User: The target is a replication initiation factor domain-containing protein from Enterobacteriaceae.

Target sequence: MTRVDSAHDVDKPGAWDELLGICLDVKREFRLKGDKRGDWDDFPEDGRTLYLGAPSSPIKARLYEKGKQPEYRQAGKPDWTRLELQISPQK

Starting binder: SNAALGQAKLVIRFLNDEKAEKPRKEASKVLEKVFEKASEKEEVETAAKLIKTFFEGLKKGLSNKEILEKMKKILEKILKELEN

Co-folded model of the target and the binder:
Amino acid sequence: MTRVDSAHDVDKPGAWDELLGICLDVKREFRLKGDKRGDWDDFPEDGRTLYLGAPSSPIKARLYEKGKQPEYRQAGKPDWTRLELQISPQK
Amino acid sequence: SNAALGQAKLVIRFLNDEKAEKPRKEASKVLEKVFEKASEKEEVETAAKLIKTFFEGLKKGLSNKEILEKMKKILEKILKELEN
């Protein structure tokens, strides 16, 4: 089976906070491994990423502030948030 | 496993407007029943089907309620097969 990557975009005020809250609730409830990328404490304006699922997991997710990445800041969409899900081939 | 269930519930919960609250709860309930009976491989396959339904439905412009109803039908079919 080939790995499948899919993305969902939400671009509205408060999108990051709303979707992050859903992700963190799921992470806690199901004890998913997680990782943060970006300097959430000091430089959140540079864009934040949350990974859900271990690197070896057959299904992994990431949620990130797409509109704050250097390549996309000029688009004028600071609230643009993207969820990506990756389904890996099994055994 | 908890990882596959969590990821399946993530996409269900992302379909989060007020009109979708009842369908979200109904789909979640059937998903849990599937996971009580499914093997680990069947759990991953089920989660993958829901994830595909999520993205395909959004690309087609279906409402959150319509997507959740499709997920519920898929899950009910899977559950029926597992009970046999």

Expert: All structures and outcomes here are computational, so each judgement rests on a predicted interface rather than an assay.

User: The first mutant combines V11A and L58F. Binder V11 grazes target L85, and binder L58 rests on target H8. True or false: these edits would favor binding.

Expert: False; they are predicted to disfavor it strongly, and the starting design remains the baseline. No reliable pose emerges. The smaller alanine may weaken packing, or the ring may crowd target H8, but the effects can't be separated.

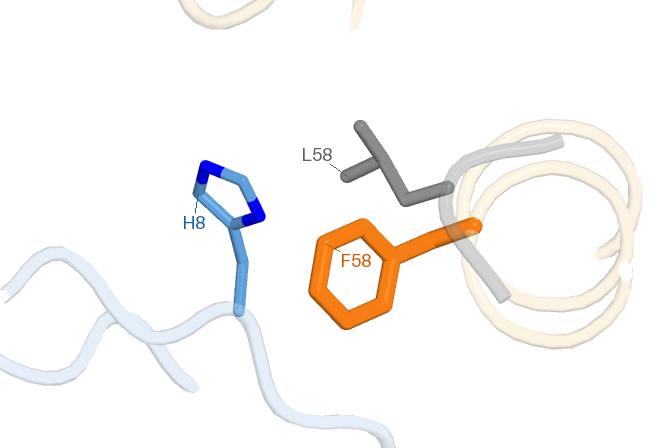
L58F beside target H8, with the old side chain gray, the new one orange and target residues blue. In every panel, a dashed line is a polar contact in that particular model; the text counts only contacts that most of the models share.

User: Are Q7M, F14M and S39N an upgrade? Binder Q7 hydrogen-bonds to the backbone of target L52 and I59 and lies against I59. Binder F14 contacts target L19, I22, C23, L63 and L83, while the binder's loop residue S39 has no consistent partner.

Expert: Yes, a large predicted upgrade, and all three enter the baseline. Binder M7 gives up the hydrogen bonds to nestle among target L52, I59, K60, A61 and L85. Binder M14 keeps target L19, I22 and L83, and binder N39 remains unpartnered. Filling a mostly hydrophobic pocket from position 7 is a plausible explanation, though no edit is isolated.

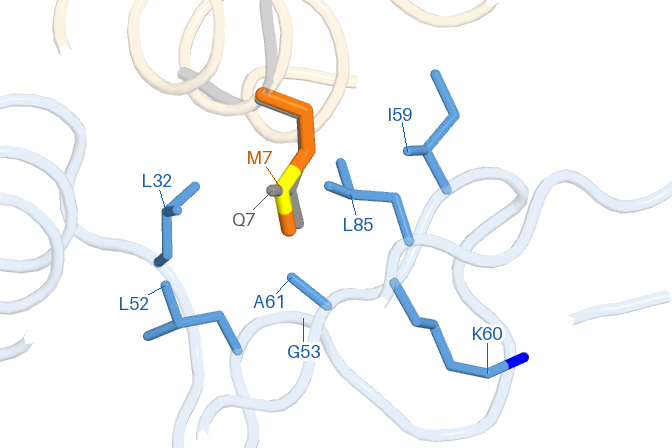
Q7M among target L52, I59, K60, A61 and L85.

User: What's the verdict on A3L, G6R and K41L? All three binder residues make only glancing contact: A3 with target L32, S57 and I59, G6 with target V26 and F30, and K41 with target K91.

Expert: Unfavorable, with much weaker predicted binding. The complex can't be modelled with confidence. Small residues at positions 3 and 6 may let the binder's first helix lie close to the target, in which case bulkier ones would push it away.

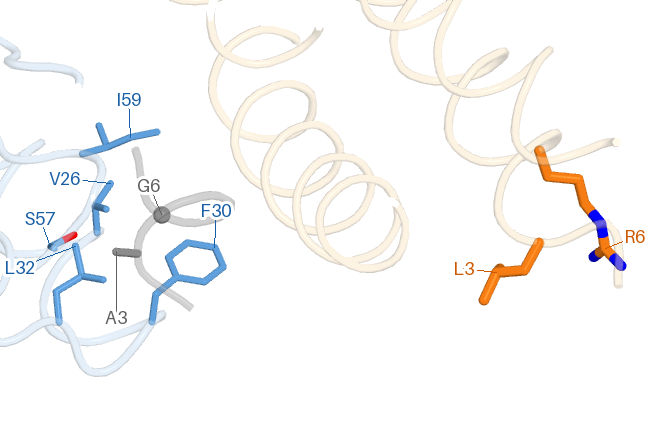
A3L and G6R, laid onto the baseline pose, near target V26, F30, L32 and I59.

User: Binder F55, in the third helix, covers target S6, A7, H8 and L85. True or false: F55L would favor binding.

Expert: False; predicted binding falls sharply. Binder L55 reaches only target S6. Elsewhere, binder L10 gains target L83, while binder M7 loses target L85. Leucine is still hydrophobic, but it apparently can't span these strands as the broad ring does.

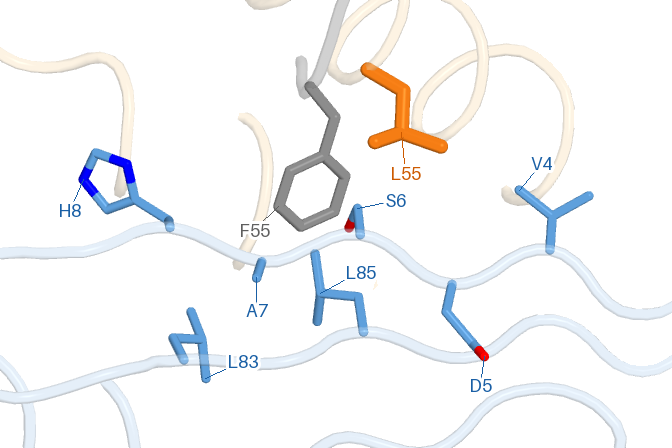
F55L against target S6, A7, H8 and L85.

User: Is A47W with A48V an upgrade? Binder A47 just brushes target I59, and binder A48 sits against target I87.

Expert: No, a predicted downgrade. Binder W47 spreads over target I59, L85, Q86 and I87, and binder V48 keeps target I87. Binder N2 gains a hydrogen bond to the backbone of target F30, and binder N16 meets target I22. However, binder M7, L10 and I51 lose target L85, I22 and I59 respectively. The added bulk seems to displace existing packing.

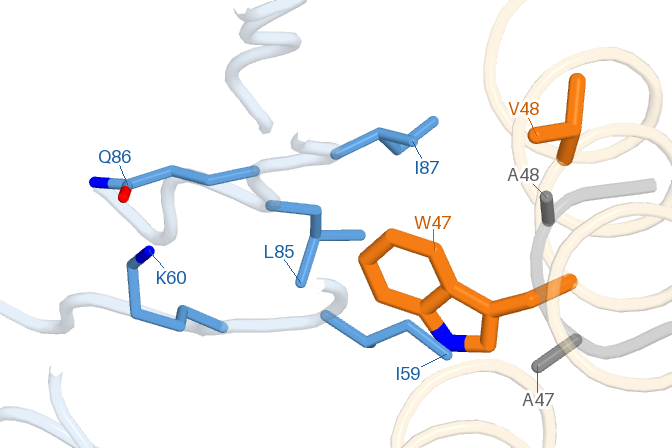
A47W and A48V near target I59, L85, Q86 and I87.

User: What's the verdict on I51V? Binder I51 lies against target I59, L85 and I87.

Expert: Unfavorable, with far weaker binding predicted. Binder V51 holds target L85 and I87 but no longer reaches I59. Valine is only one carbon smaller, which suggests that this hydrophobic patch needs isoleucine's full reach.

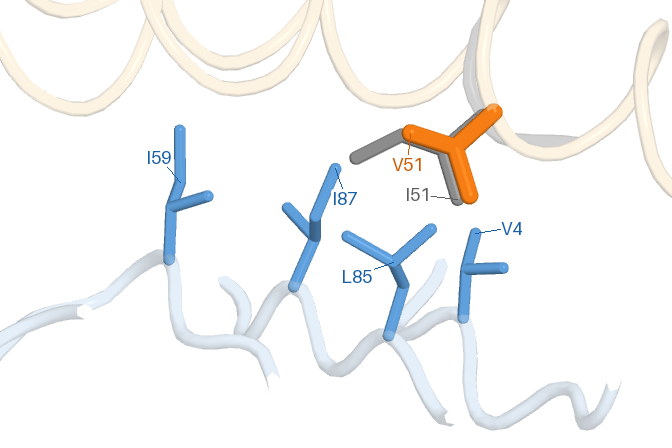
I51V beside target I59, L85 and I87.

User: Take M7F, V44E and A48K. Binder M7 occupies the pocket of target L52, I59, K60, A61 and L85. Binder V44 contacts target P58, I59 and Q90, and binder A48 meets target I87. True or false: this mutant would favor binding.

Expert: False; it is expected to disfavor binding. The pose shifts, moving binder F7 onto target L19, I22, L83 and L85. Binder E44 ends up near the like charge of target E18, binder K48 lies on target I22, and binder L10 loses that residue. Putting charges on a hydrophobic face may drive the rearrangement, so this says little about F7 itself.

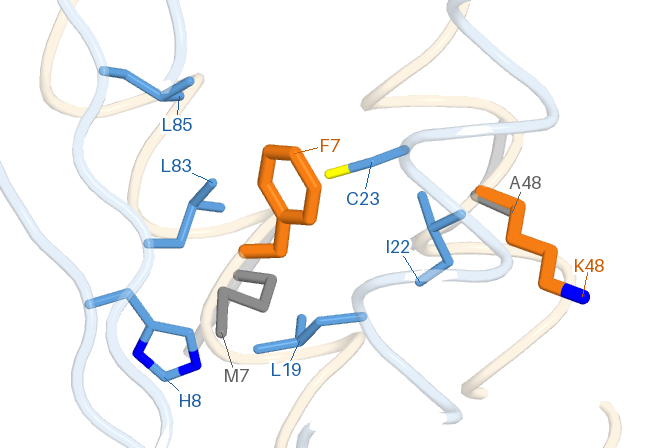
M7F and A48K, with the old binder laid onto the new pose, near target L19, I22, L83 and L85.

User: Are V44T and I51F an upgrade? Binder V44 rests on target P58, I59 and Q90, and binder I51 on target I59, L85 and I87.

Expert: No, a steep predicted downgrade, with no trustworthy pose. Threonine adds polarity to a largely nonpolar contact, and phenylalanine may be too bulky for its site. Together with I51V, this hints at a tight size requirement at position 51, though V44T could share the blame.

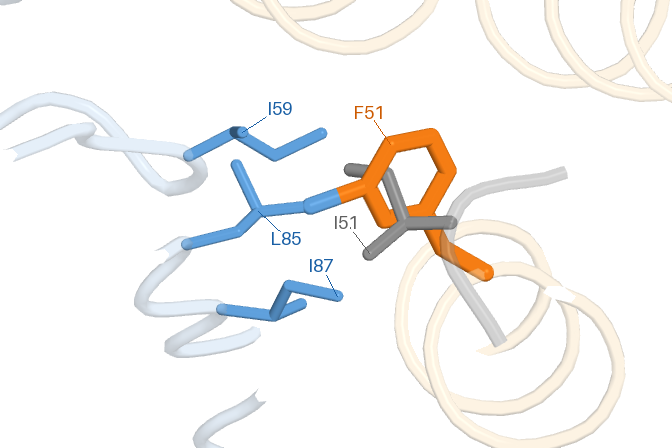
I51F next to target I59, L85 and I87.

User: What's the verdict on L10R, R13H and A48D? Binder L10 contacts target I22, C23 and V26. Binder R13 leans on target V26 and forms a salt bridge with target E29. Binder A48 touches target I87.

Expert: Unfavorable: predicted binding is much weaker, and the binder's placement is uncertain. Any of the edits could contribute. Two put charges against hydrophobic surfaces, while histidine is shorter than arginine and mostly neutral, making it a poor substitute in a salt bridge.

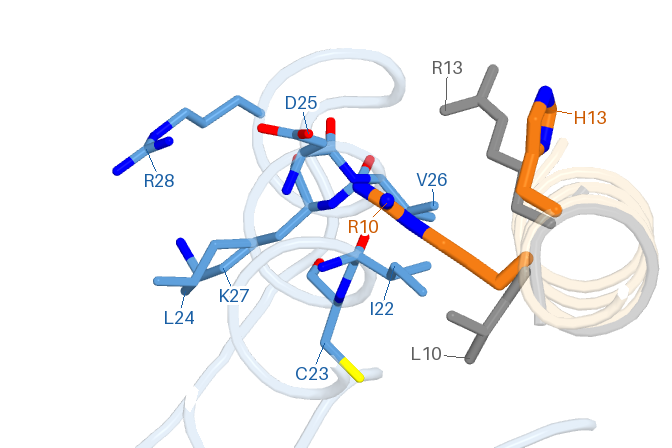
L10R and R13H, laid onto the baseline pose, beside target I22, C23 and V26.

User: Now pair M7F with K19E. Binder M7 sits among target L52, I59, K60, A61 and L85, while binder K19, in the second helix, has no lasting target contact. True or false: these edits would favor binding.

Expert: True, binding is predicted to improve, and both join the baseline. Binder F7 contacts target L52, I59, K60 and A61, adding L32 and G53 while dropping L85. Binder E19 has no stable partner either. The ring probably fills the pocket better, although the charge reversal may also contribute. This suggests that the earlier M7F mutant suffered from its accompanying edits.

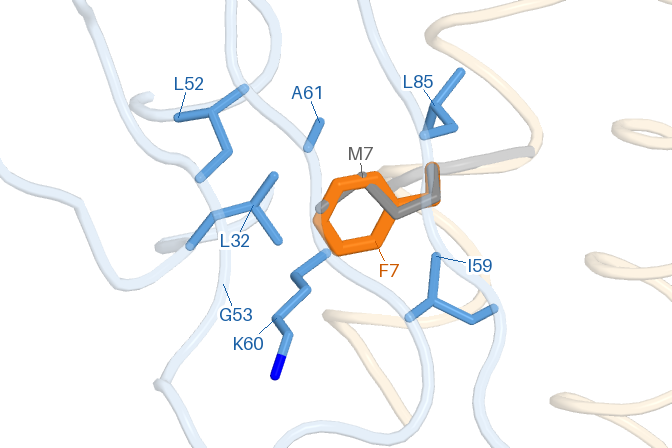
M7F among target L32, L52, G53, I59, K60 and A61.

User: Are L5F, M14Y and A48V an upgrade? Binder L5 lies on target F30, binder M14 on target L19, I22 and L83, and binder A48 on target I87.

Expert: No, a major predicted downgrade, without a dependable pose. All three add bulk. The starting design accommodates phenylalanine at position 14, so tyrosine's buried hydroxyl is a likelier problem than its ring, but the other edits remain suspects.

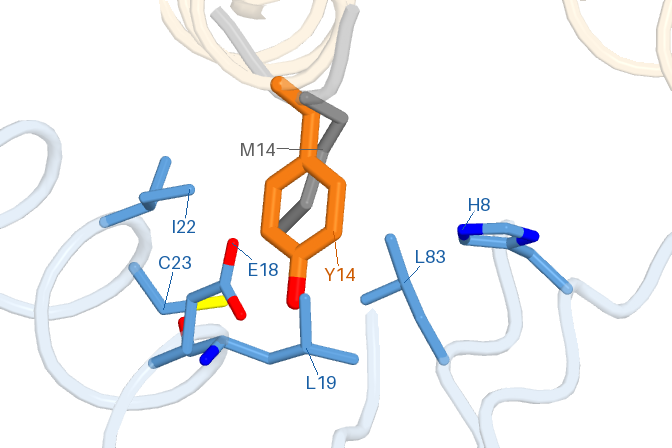
M14Y, laid onto the baseline pose, near target L19, I22, C23 and L83.

User: What's the verdict on M14A alone? The binder's methionine reaches target L19, I22 and L83.

Expert: Unfavorable, with a large drop in computed binding. Binder A14 only skims target L19 and I22 and loses L83. It likely leaves a hollow between the target's helix and strand that a larger hydrophobic side chain would fill.

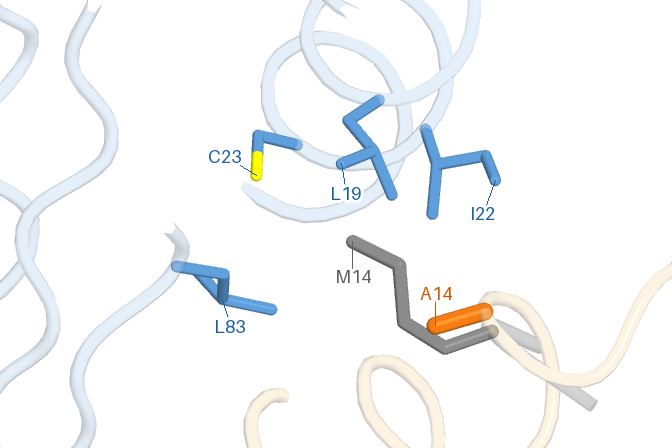
M14A facing target L19, I22 and L83.

User: Consider L5K, F7G and L10I. Binder L5 touches target F30, binder F7 fills the pocket around target L52, I59 and A61, and binder L10 meets target I22, C23 and V26. True or false: this mutant would favor binding.

Expert: False; it would heavily disfavor binding, by prediction. Binder K5 keeps target F30, but binder G7 scarcely reaches target I59, and binder I10 retains only target V26. Binder N2 gains packing and a backbone hydrogen bond with target F30, and binder R13 picks up target I22. Those gains probably can't offset an emptied pocket, and glycine may also destabilize the helix.

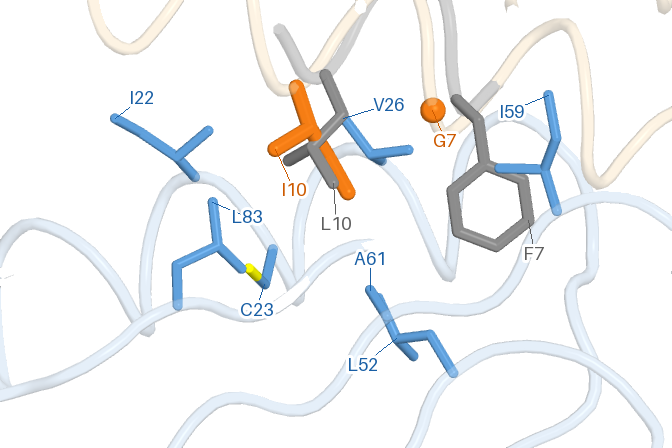
L10I and F7G near target I22, C23, V26, L52, I59 and A61.

User: Is F7W with K9D an upgrade? Binder F7 contacts target L32, L52, G53, I59, K60 and A61, and binder K9 rests on target F30.

Expert: No, a large predicted downgrade. Binder W7 keeps most of the pocket, exchanging target G53 for L85, and binder R13 gains target I22. Binder D9 still touches target F30 but sits close to negatively charged target E29. Repulsion is a plausible cause, though tryptophan might also fit too tightly.

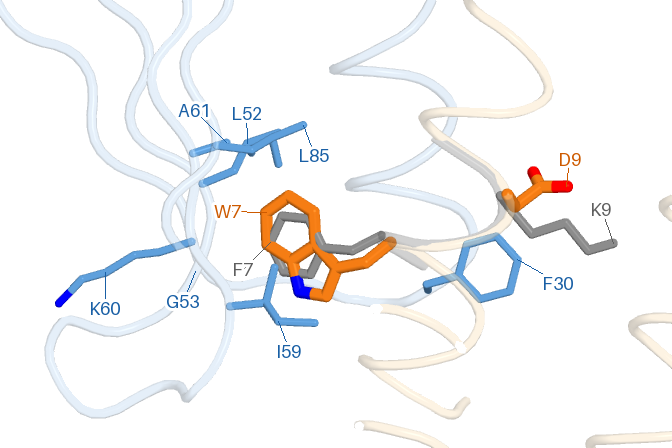
F7W and K9D near target F30, L52, I59, A61 and L85.

User: What's the verdict on K52M? Binder K52, in the third helix, makes no persistent contact with the target.

Expert: Favorable: predicted binding improves, and M52 enters the baseline. It only lightly touches target I87, so the contacts don't really explain the gain. An uncharged side chain may simply suit the edge of this hydrophobic patch.

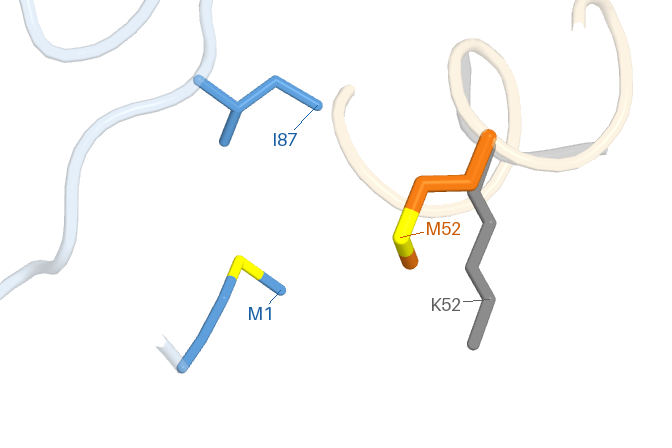
K52M near target M1 and I87.

User: M14F restores the starting residue where binder M14 contacts target L19, I22 and L83. True or false: it would favor binding.

Expert: False; predicted binding is essentially unaffected, so the baseline keeps M14. Binder F14 makes the same contacts and adds target C23. Either large nonpolar residue seems adequate, which suggests that F14M was not the main source of the earlier gain.

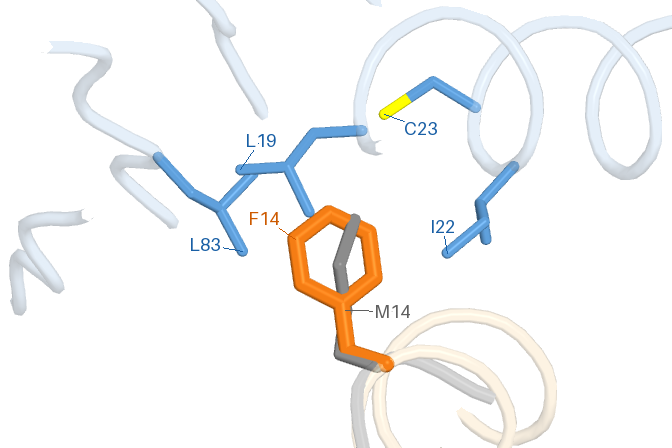
M14F among target L19, I22, C23 and L83.

User: Are L10Y, F54L and L58E an upgrade? Binder L10 lies against target I22, C23 and V26, while binder F54 and L58 both contact target H8.

Expert: No, a severe predicted downgrade, and no convincing pose is found. Tyrosine may crowd the target's helix, while the other edits reduce the nonpolar cover over target H8. Their separate contributions are unknown.

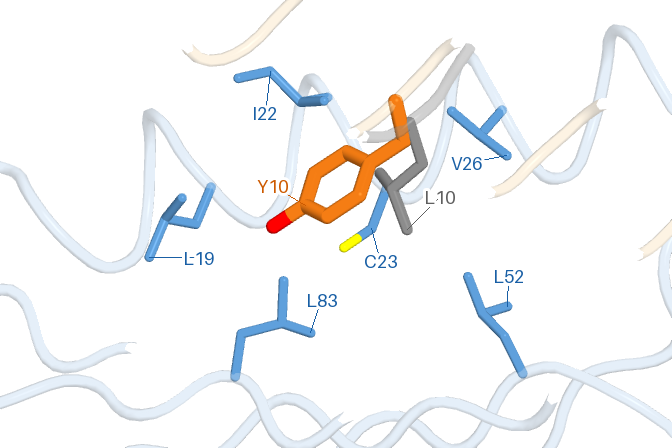
L10Y beside target I22, C23 and V26.

User: Which design is best overall?

Expert: The baseline carrying Q7F, F14M, K19E, S39N and K52M. Its modelled interface is confident, and it is predicted to bind far better than the start.

Final binder: SNAALGFAKLVIRMLNDEEAEKPRKEASKVLEKVFEKANEKEEVETAAKLIMTFFEGLKKGLSNKEILEKMKKILEKILKELEN

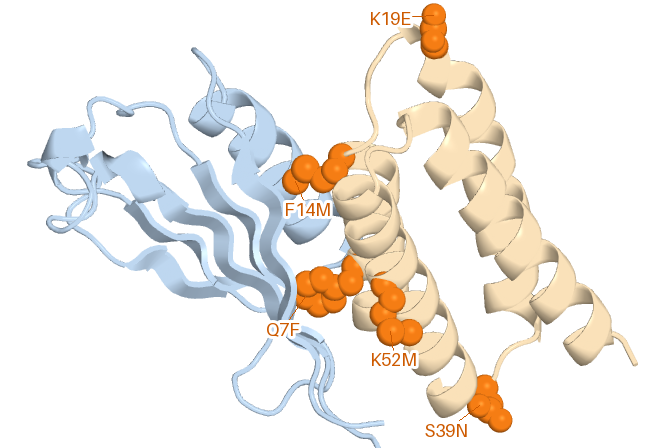
The whole final complex, with the target pale blue, the binder pale orange and side chains that differ from the start as orange spheres.

User: What does this target want from a binder?

Expert: The predictions favor closely fitted hydrophobic side chains on two helices. On the binder's first helix, they favor phenylalanine at 7 for the pocket around target L52, I59 and A61, and methionine or phenylalanine at 14 for target L19, I22 and L83. Binder L10 covers target I22, C23 and V26, and binder L5 and K9 rest on target F30. Polar contacts pair binder R13 with target E29 and binder N16 with target E18.

On the third helix, they favor isoleucine at 51 for target I59, L85 and I87, phenylalanine at 55 for target S6 to H8 and L85, and methionine over lysine at 52. Binder V44 and A48 meet target I59 and I87 respectively, and binder F54 and L58 cover target H8.

The clearest predicted losses come from single edits that shrink binder positions 14, 51 or 55. Combined edits argue more tentatively against bulk at 3, 6, 47 or 48, charges at 10, 44 or 48, and an acidic residue at 9, beside target E29.